# Side-chain changes in a minibinder against dephospho-CoA kinase

The target was dephospho-CoA kinase from Planctomycetota.

Target sequence: MSESSTTIGESPAQASRWKSGALPVVGLTGGVGGGKSAAAALLESRGAVVIDADSVGHEVLRHAEIAAQVVDRFGPRILGADQAIDRRALGRIVFDDPTARRDLEALLHPTMFEEFARTIGDAQRRADARLVVLDAAILLESNWDRACDLVVFVEAPRETRLARVQATRGWTADELDAREAAQWPVERKKSRADYVLVNDEDASCLESKVDRFVAWLEDESRCAGRPLPAPTSSDSPGAGPSPARHELRLDP

Starting binder sequence: MSFTEAFDEKVVDLEGLTKSQLRKLYAEFAVENKEELDKISQEERRIALMMFHLMIVPPGNND

Modelled complex:
Amino acid sequence: MSESSTTIGESPAQASRWKSGALPVVGLTGGVGGGKSAAAALLESRGAVVIDADSVGHEVLRHAEIAAQVVDRFGPRILGADQAIDRRALGRIVFDDPTARRDLEALLHPTMFEEFARTIGDAQRRADARLVVLDAAILLESNWDRACDLVVFVEAPRETRLARVQATRGWTADELDAREAAQWPVERKKSRADYVLVNDEDASCLESKVDRFVAWLEDESRCAGRPLPAPTSSDSPGAGPSPARHELRLDP
Amino acid sequence: MSFTEAFDEKVVDLEGLTKSQLRKLYAEFAVENKEELDKISQEERRIALMMFHLMIVPPGNND
Repeated sequence: MSESSTTIGESPAQASRWKSGALPVVGLTGGVGGGKSAAAALLESRGAVVIDADSVGHEVLRHAEIAAQVVDRFGPRILGADQAIDRRALGRIVFDDPTARRDLEALLHPTMFEEFARTIGDAQRRADARLVVLDAAILLESNWDRACDLVVFVEAPRETRLARVQATRGWTADELDAREAAQWPVERKKSRADYVLVNDEDASCLESKVDRFVAWLEDESRCAGRPLPAPTSSDSPGAGPSPARHELRLDP
Repeated sequence: MSFTEAFDEKVVDLEGLTKSQLRKLYAEFAVENKEELDKISQEERRIALMMFHLMIVPPGNND
């Protein structure tokens, strides 16, 4: 009697296509005001498990071990009335001190990577998950793309992005420019992407483009071993294939 | 005036601000302190402003 006829899953070759397991891990980045949050929400409604890097950063600051290390470095004056870290008090200490800023980043990032890995692993066990999305504005600047199988860039022209931040946030052009000056130039981010989601029209257009991306990704999952299509700048995968990405697991 | 002094003049009034208002405060800080930010490397500017964002803007609705 053969056991091979009762297998419920896909072939082992398909299961090995993605470095963290059966589900692809997609890094999501984009320019300021480009609509990354809208793209993440659409992906979530299509079965993505979304990891919000800002949420992970805030959660890590609440870890007892990290909080103790942060207090050891910066003193108890950063604690609020509830004995949790007061983020504003901490910010006041680090803003003028480049060493303090780097020390805080060095305290946070290893635990954030562990949290990304844990959340990715949990998602691999969910029956309803179709992909994992690591949603991070500074994905590339922080080298968090090394946890991803693909990088998706959400693109919109600057004039579109400016109009959106003016309408929703009341920003001036100078405020948008100042925010962008702290990140990689948009073209540098785009050049590192494997897929470009163009978000320069209305919400229904973005929804259709997300549906095409998910369909493309599912087809690639079933077709393990075939090369990914060359990326384009419109509705296709981003510029060139990414360098090989390491396993999410960090060396201690 | 240092970055911390510029921030301290505003931080006492952060309570009750919406997430959108906190993001605007971050962008305003960058414009108002442009001369000081221009004196440091782009990588140091990234770290300072991204730490500012982490410290005052609550999670969700990423840019």

All structures and binding outcomes described here were predicted computationally, and none was measured in an experiment.

## Round 1: Phe7Trp

Phe7Trp, in the binder's first helix, was predicted to destabilize the complex, so the starting design remained the baseline. Phe7 had rested against target Arg92 and Phe95. The variant could not be placed reliably on the target, which left poor accommodation of the larger ring as only a possible explanation.

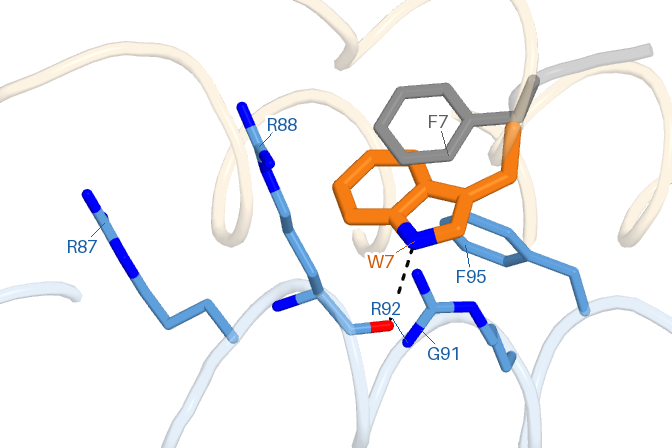
Phe7Trp near target Arg92 and Phe95, with the old side chain in gray, the new one in orange and target residues in blue. In every panel, a dashed line is a polar contact in that particular model; some don't hold up in repeat predictions, and the text doesn't count them.

## Round 2: Gln42Tyr

In helix 4, Gln42Tyr was predicted to destabilize the complex and was dropped. Gln42 had only grazed target Ala181 and Gln183, yet the tyrosine variant had no dependable binding arrangement. Such light original contacts did not explain the result.

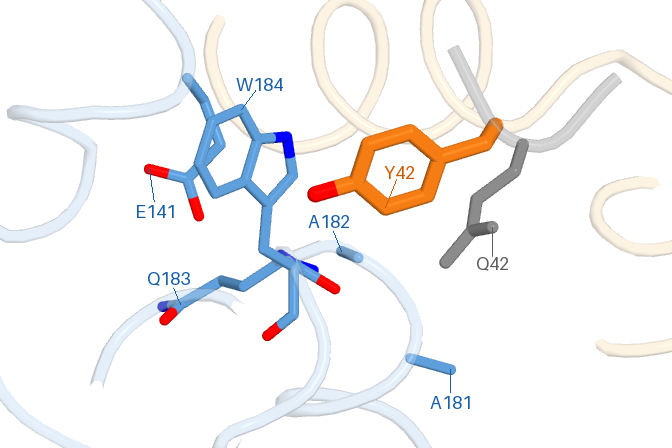
Gln42Tyr beside target Ala181, Gln183 and Trp184.

## Round 3: Ala27Val/Met50Glu

Ala27Val/Met50Glu, in helices 2 and 4, was predicted to stabilize the complex greatly and became the baseline. Val27 kept alanine's packing against target Trp171 and Glu175 and also reached Arg179. Met50 had touched target Ile138, whereas Glu50 lay against target His109 and hydrogen-bonded to it.

Fuller packing and a new polar partner may have outweighed the apparent costs: Glu50 sat near the like-charged target Glu105, and binder Lys24 stopped packing against target Trp171. Neither change was tried alone, so the credit belonged to the pair.

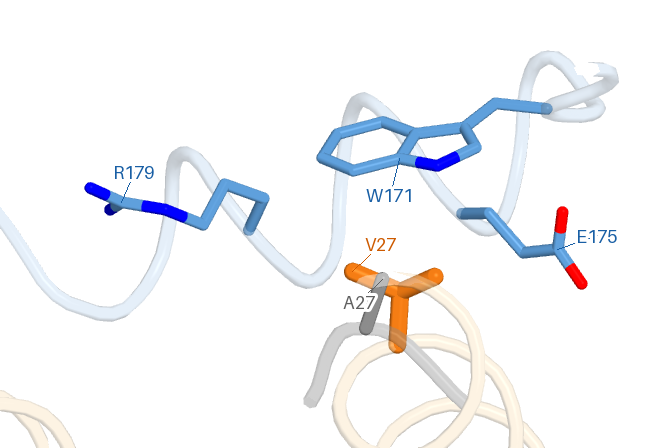
Ala27Val with target Trp171, Glu175 and Arg179.

## Round 4: Arg23Glu

The helix 2 charge reversal Arg23Glu was predicted to stabilize the complex and was carried forward. Arg23 had merely brushed target Trp171. Glu23 formed salt bridges with target Arg169 and Arg179 and packed against Trp171 and Arg179, suggesting that an acid suited this positively charged patch. Elsewhere, binder Lys19 gained a salt bridge to target Asp54.

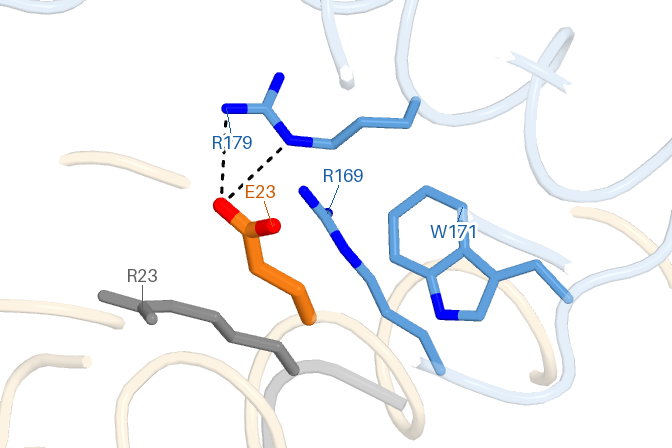
Arg23Glu among target Arg169, Trp171 and Arg179.

## Round 5: Phe3Trp/Gln42His

The combination Phe3Trp/Gln42His was predicted to destabilize the complex, leaving the baseline as it was. In helix 1, Trp3 reproduced phenylalanine's packing against target Phe95 and its backbone hydrogen bond to Asp96. Gln42 had by now settled against target Gln183 and Trp184; His42 lost the Trp184 contact but hydrogen-bonded to the backbone of Ala181 and Gln183. The added bonds brought no net benefit, although either change could have been responsible.

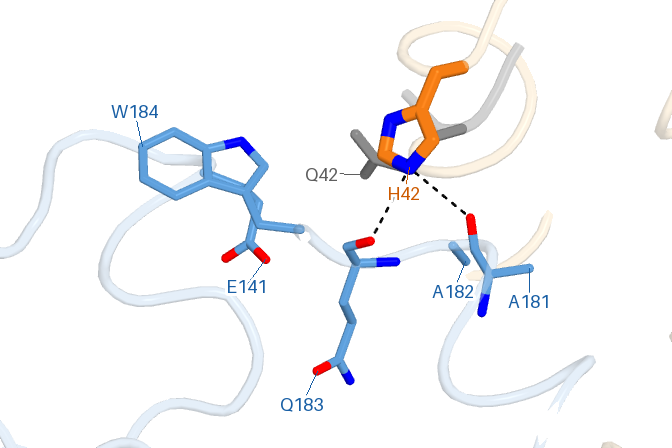
Gln42His alongside target Ala181, Gln183 and Trp184.

## Round 6: Ser2Arg

Ser2Arg, in the binder's N-terminal loop, was predicted to destabilize the complex and was set aside. Serine had lightly touched target Asp96, and arginine found no lasting partner despite that nearby acid. Binder Phe3 and Thr4 lost their backbone hydrogen bonds to Asp96, and binder Glu23 lost its salt bridge to target Arg169, so the cost may have been indirect.

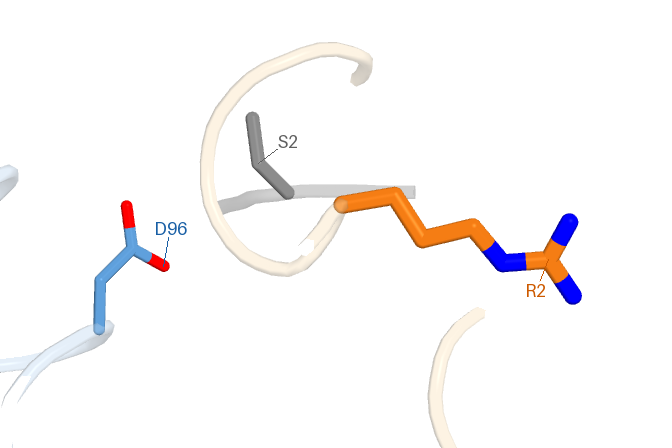
Ser2Arg near target Asp96.

## Round 7: Glu44Arg/Leu54Ala

Made together in helix 4, Glu44Arg/Leu54Ala was predicted to destabilize the complex severely and was not kept. Arg44 still touched target Pro98 but lost glutamate's salt bridge to Arg101. Ala54 made a backbone hydrogen bond to target His58 but lacked leucine's packing against Gly57, His58 and Leu61. The binder also shifted on the target. Both the lost charge pairing and the lost nonpolar surface were plausible causes.

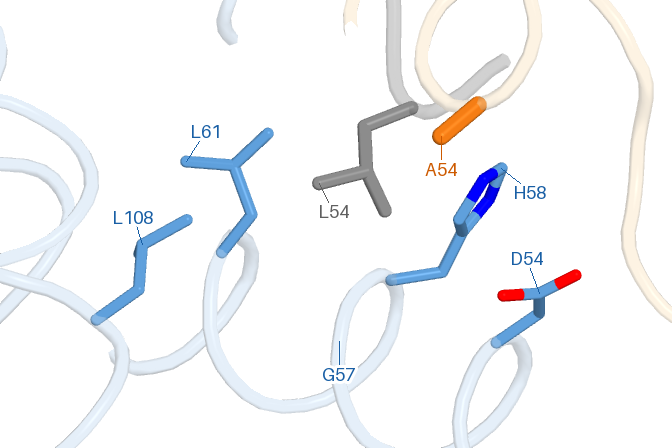
Leu54Ala facing target Gly57, His58 and Leu61.

## Round 8: Gln42Glu

For Gln42Glu, the prediction was a strongly destabilized complex, and the baseline stood. Glutamate is about the size of glutamine, yet it gave up the packing against target Gln183 and Trp184 and only skimmed Pro185. Salt bridges from binder Lys19 to target Asp54 and from binder Glu23 to target Arg169 also disappeared. A charged group is harder to withdraw from water than a neutral amide, which may have contributed.

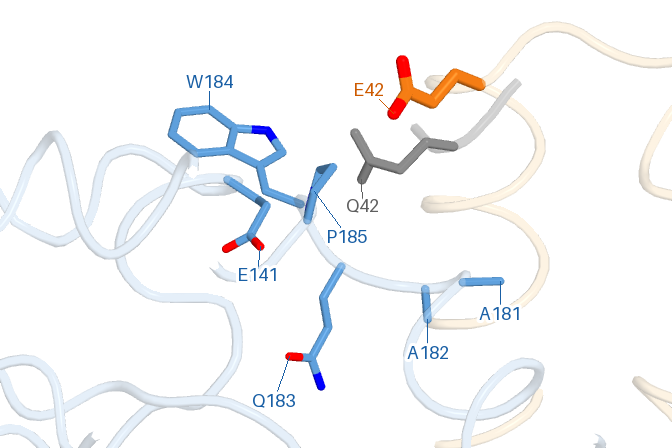
Gln42Glu with target Gln183, Trp184 and Pro185.

## Round 9: Arg46Glu

Reversing a helix 4 charge with Arg46Glu was predicted to destabilize the complex, so arginine stayed. Arg46 had formed a salt bridge with target Glu105 and lain against Ile138 and Glu141. Glu46 touched target Glu141, Ala182 and Gln183, but lost the bridge and brought its negative charge close to Glu141. Trading attraction for repulsion was the likely cost.

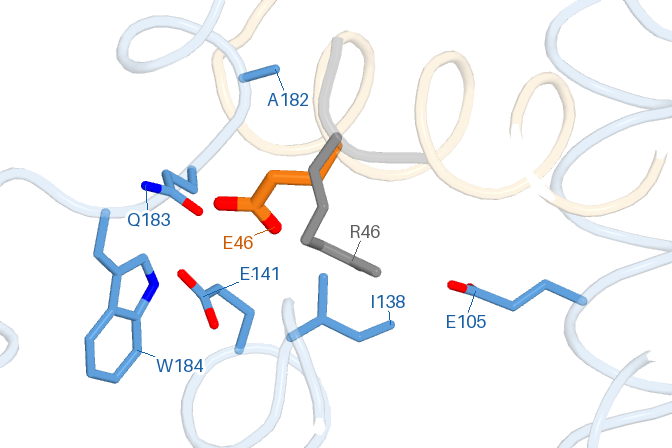
Arg46Glu beside target Glu105, Ile138 and Glu141.

## Round 10: Val27Met/Arg45Glu

Val27Met/Arg45Glu was predicted to destabilize the complex greatly and was discarded. In the baseline, Val27 had nestled against target Trp171, Glu175 and Arg179, while Arg45 in helix 4 had lain against target Ala181 and Ala182. No trustworthy placement emerged for the variant, so contacts could not show whether the longer side chain, the reversed charge or both mattered.

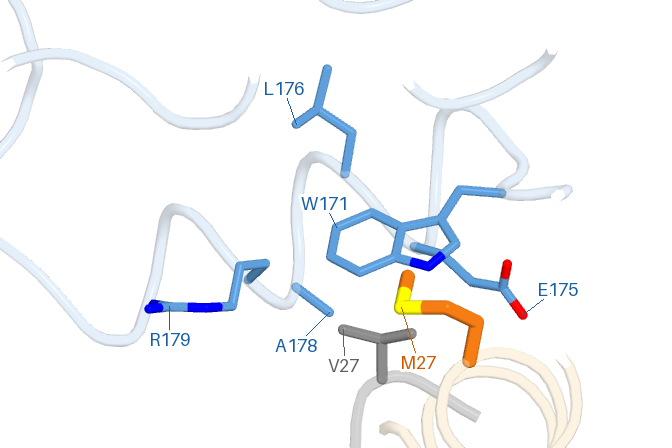
Val27Met, with the variant overlaid on the earlier design's pose, near target Trp171, Glu175 and Arg179.

## Round 11: Asp8Phe

In helix 1, Asp8Phe was predicted to stabilize the complex, and it joined the baseline. Aspartate's salt bridge with target Arg92 gave way to ring packing against Gly91, Arg92 and Phe95. Glycine leaves room for a ring to approach, and arginine and phenylalanine both offer broad surfaces, so covering this patch may have been worth more than the charge pair.

Other contacts rearranged too. Binder Phe3 lost its hold on target Phe95 and Asp96, while binder Thr4 reached target Arg101 and binder Met51 reached target Phe95.

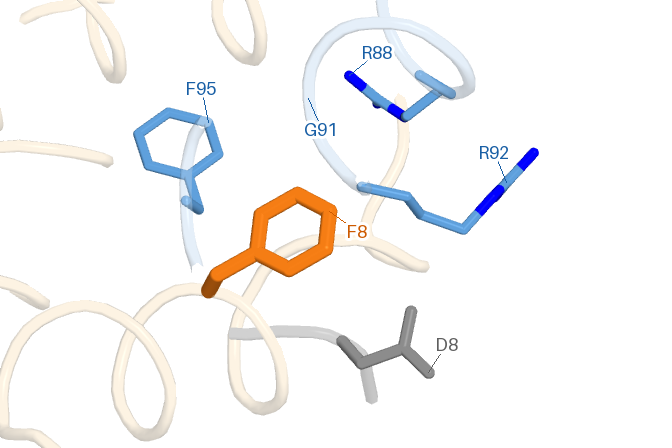
Asp8Phe, with the old binder overlaid on the new pose, near target Gly91, Arg92 and Phe95.

## Round 12: Leu54Asn

Leu54Asn was predicted to destabilize the complex sharply, and leucine was retained. Leu54 had packed against target Gly57, His58 and Leu61 while its backbone hydrogen-bonded to His58 and Arg87. The polar asparagine made only glancing contacts and lost those bonds. This single change suggested a need for a sizeable nonpolar side chain, consistent with the alanine-containing pair in round 7.

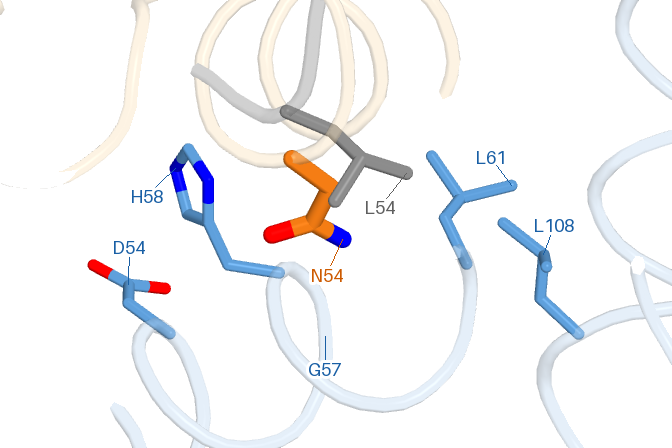
Leu54Asn next to target Asp54, Gly57, His58 and Leu61.

## Round 13: Lys19His/Arg45His

With Lys19His/Arg45His, in helices 2 and 4, the complex was predicted to be heavily destabilized, and neither change was kept. His19 had no persistent contact to replace lysine's salt bridge with target Asp54. His45 still rested on target Ala181 and Ala182 but lost arginine's hydrogen bond to the Ala181 backbone. Histidine is shorter than either residue and usually neutral, which could account for both losses, though their separate costs remained unknown.

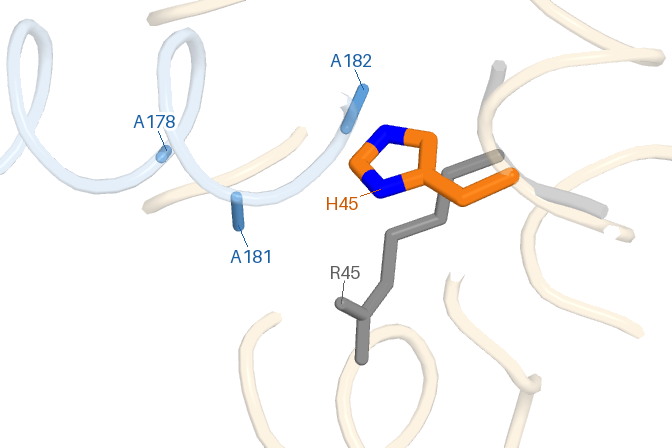
Arg45His with target Ala178, Ala181 and Ala182.

## Round 14: Tyr26Ile

The helix 2 change Tyr26Ile was predicted to destabilize the complex strongly and was rejected. Tyrosine had only brushed target Ala178 and Ala182, and isoleucine made no consistent contact. Farther away, binder Thr4 lost its packing against target Arg101, as did binder Phe8 against target Gly91. The local contacts did not explain so large an effect.

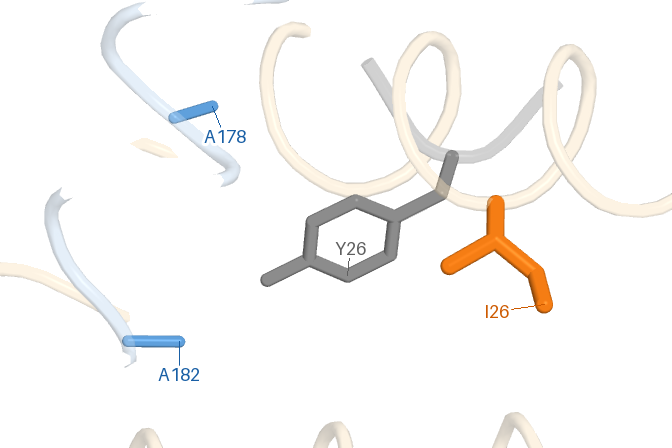
Tyr26Ile near target Ala178 and Ala182.

## Round 15: Glu28Arg

Glu28Arg, also in helix 2, was predicted to destabilize the complex, and the baseline held. The change removed a like-charge pairing with target Glu175, but arginine scarcely touched that residue and formed no salt bridge. Binder Arg45 lost its hydrogen bond to target Ala181, and binder Leu54 its packing against target His58. These losses may have outweighed any relief of repulsion.

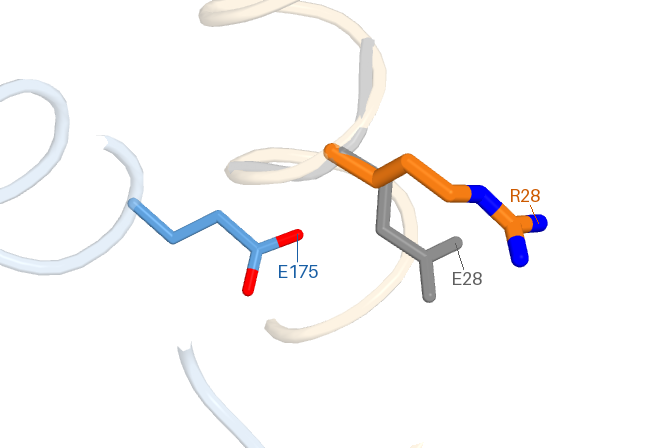
Glu28Arg beside target Glu175.

## Round 16: Val27Trp

Val27Trp was predicted to destabilize the complex by a wide margin, so valine stayed. Tryptophan kept the contacts with target Trp171, Glu175 and Arg179 and added Ala178. However, binder Glu23 lost its packing and salt bridge with target Arg179, and binder Lys24 came away from target Trp171. The bulky ring apparently gained contact at its neighbours' expense.

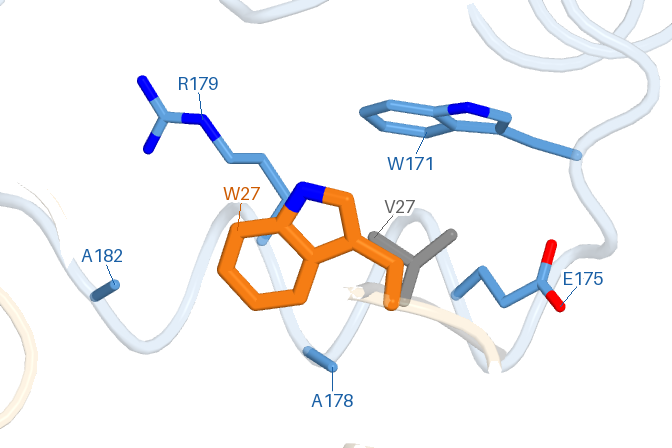
Val27Trp among target Trp171, Glu175, Ala178 and Arg179.

## The final design and what the target wanted

The best design overall was the round 11 baseline, Asp8Phe/Arg23Glu/Ala27Val/Met50Glu. Together these changes were predicted to stabilize the complex greatly relative to the start.

Final binder sequence: MSFTEAFFEKVVDLEGLTKSQLEKLYVEFAVENKEELDKISQEERRIALEMFHLMIVPPGNND

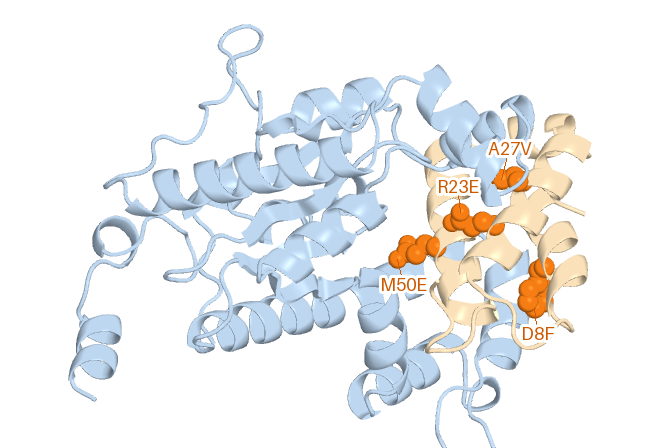
The whole final complex, with the target in pale blue, the binder in pale orange and side chains that differ from the start as orange spheres.

The predictions favored nonpolar packing from binder Phe8 onto target Gly91, Arg92 and Phe95, and from binder Leu54 onto target Gly57, His58 and Leu61. Binder Met51, Phe52 and Met55 also gathered around target Phe95, though they were never varied. A compact valine at binder position 27, beside target Trp171, was favored jointly with glutamate at position 50, which hydrogen-bonded to target His109.

Among the binder's polar positions, the predictions favored an acid at 23 facing target Arg179, arginine at 46 facing target Glu105, and neutral glutamine at 42 against target Gln183 and Trp184. They also supported keeping binder Lys19 and Arg45, though only through paired changes, and Tyr26 and Glu28, for less evident reasons.

They argued against tryptophan at binder position 7 or 27, a small or polar residue at 54, and an acid at 42 or 46. Added contacts or a seemingly better charge match were not enough to improve predicted binding in several variants that gave up interactions elsewhere.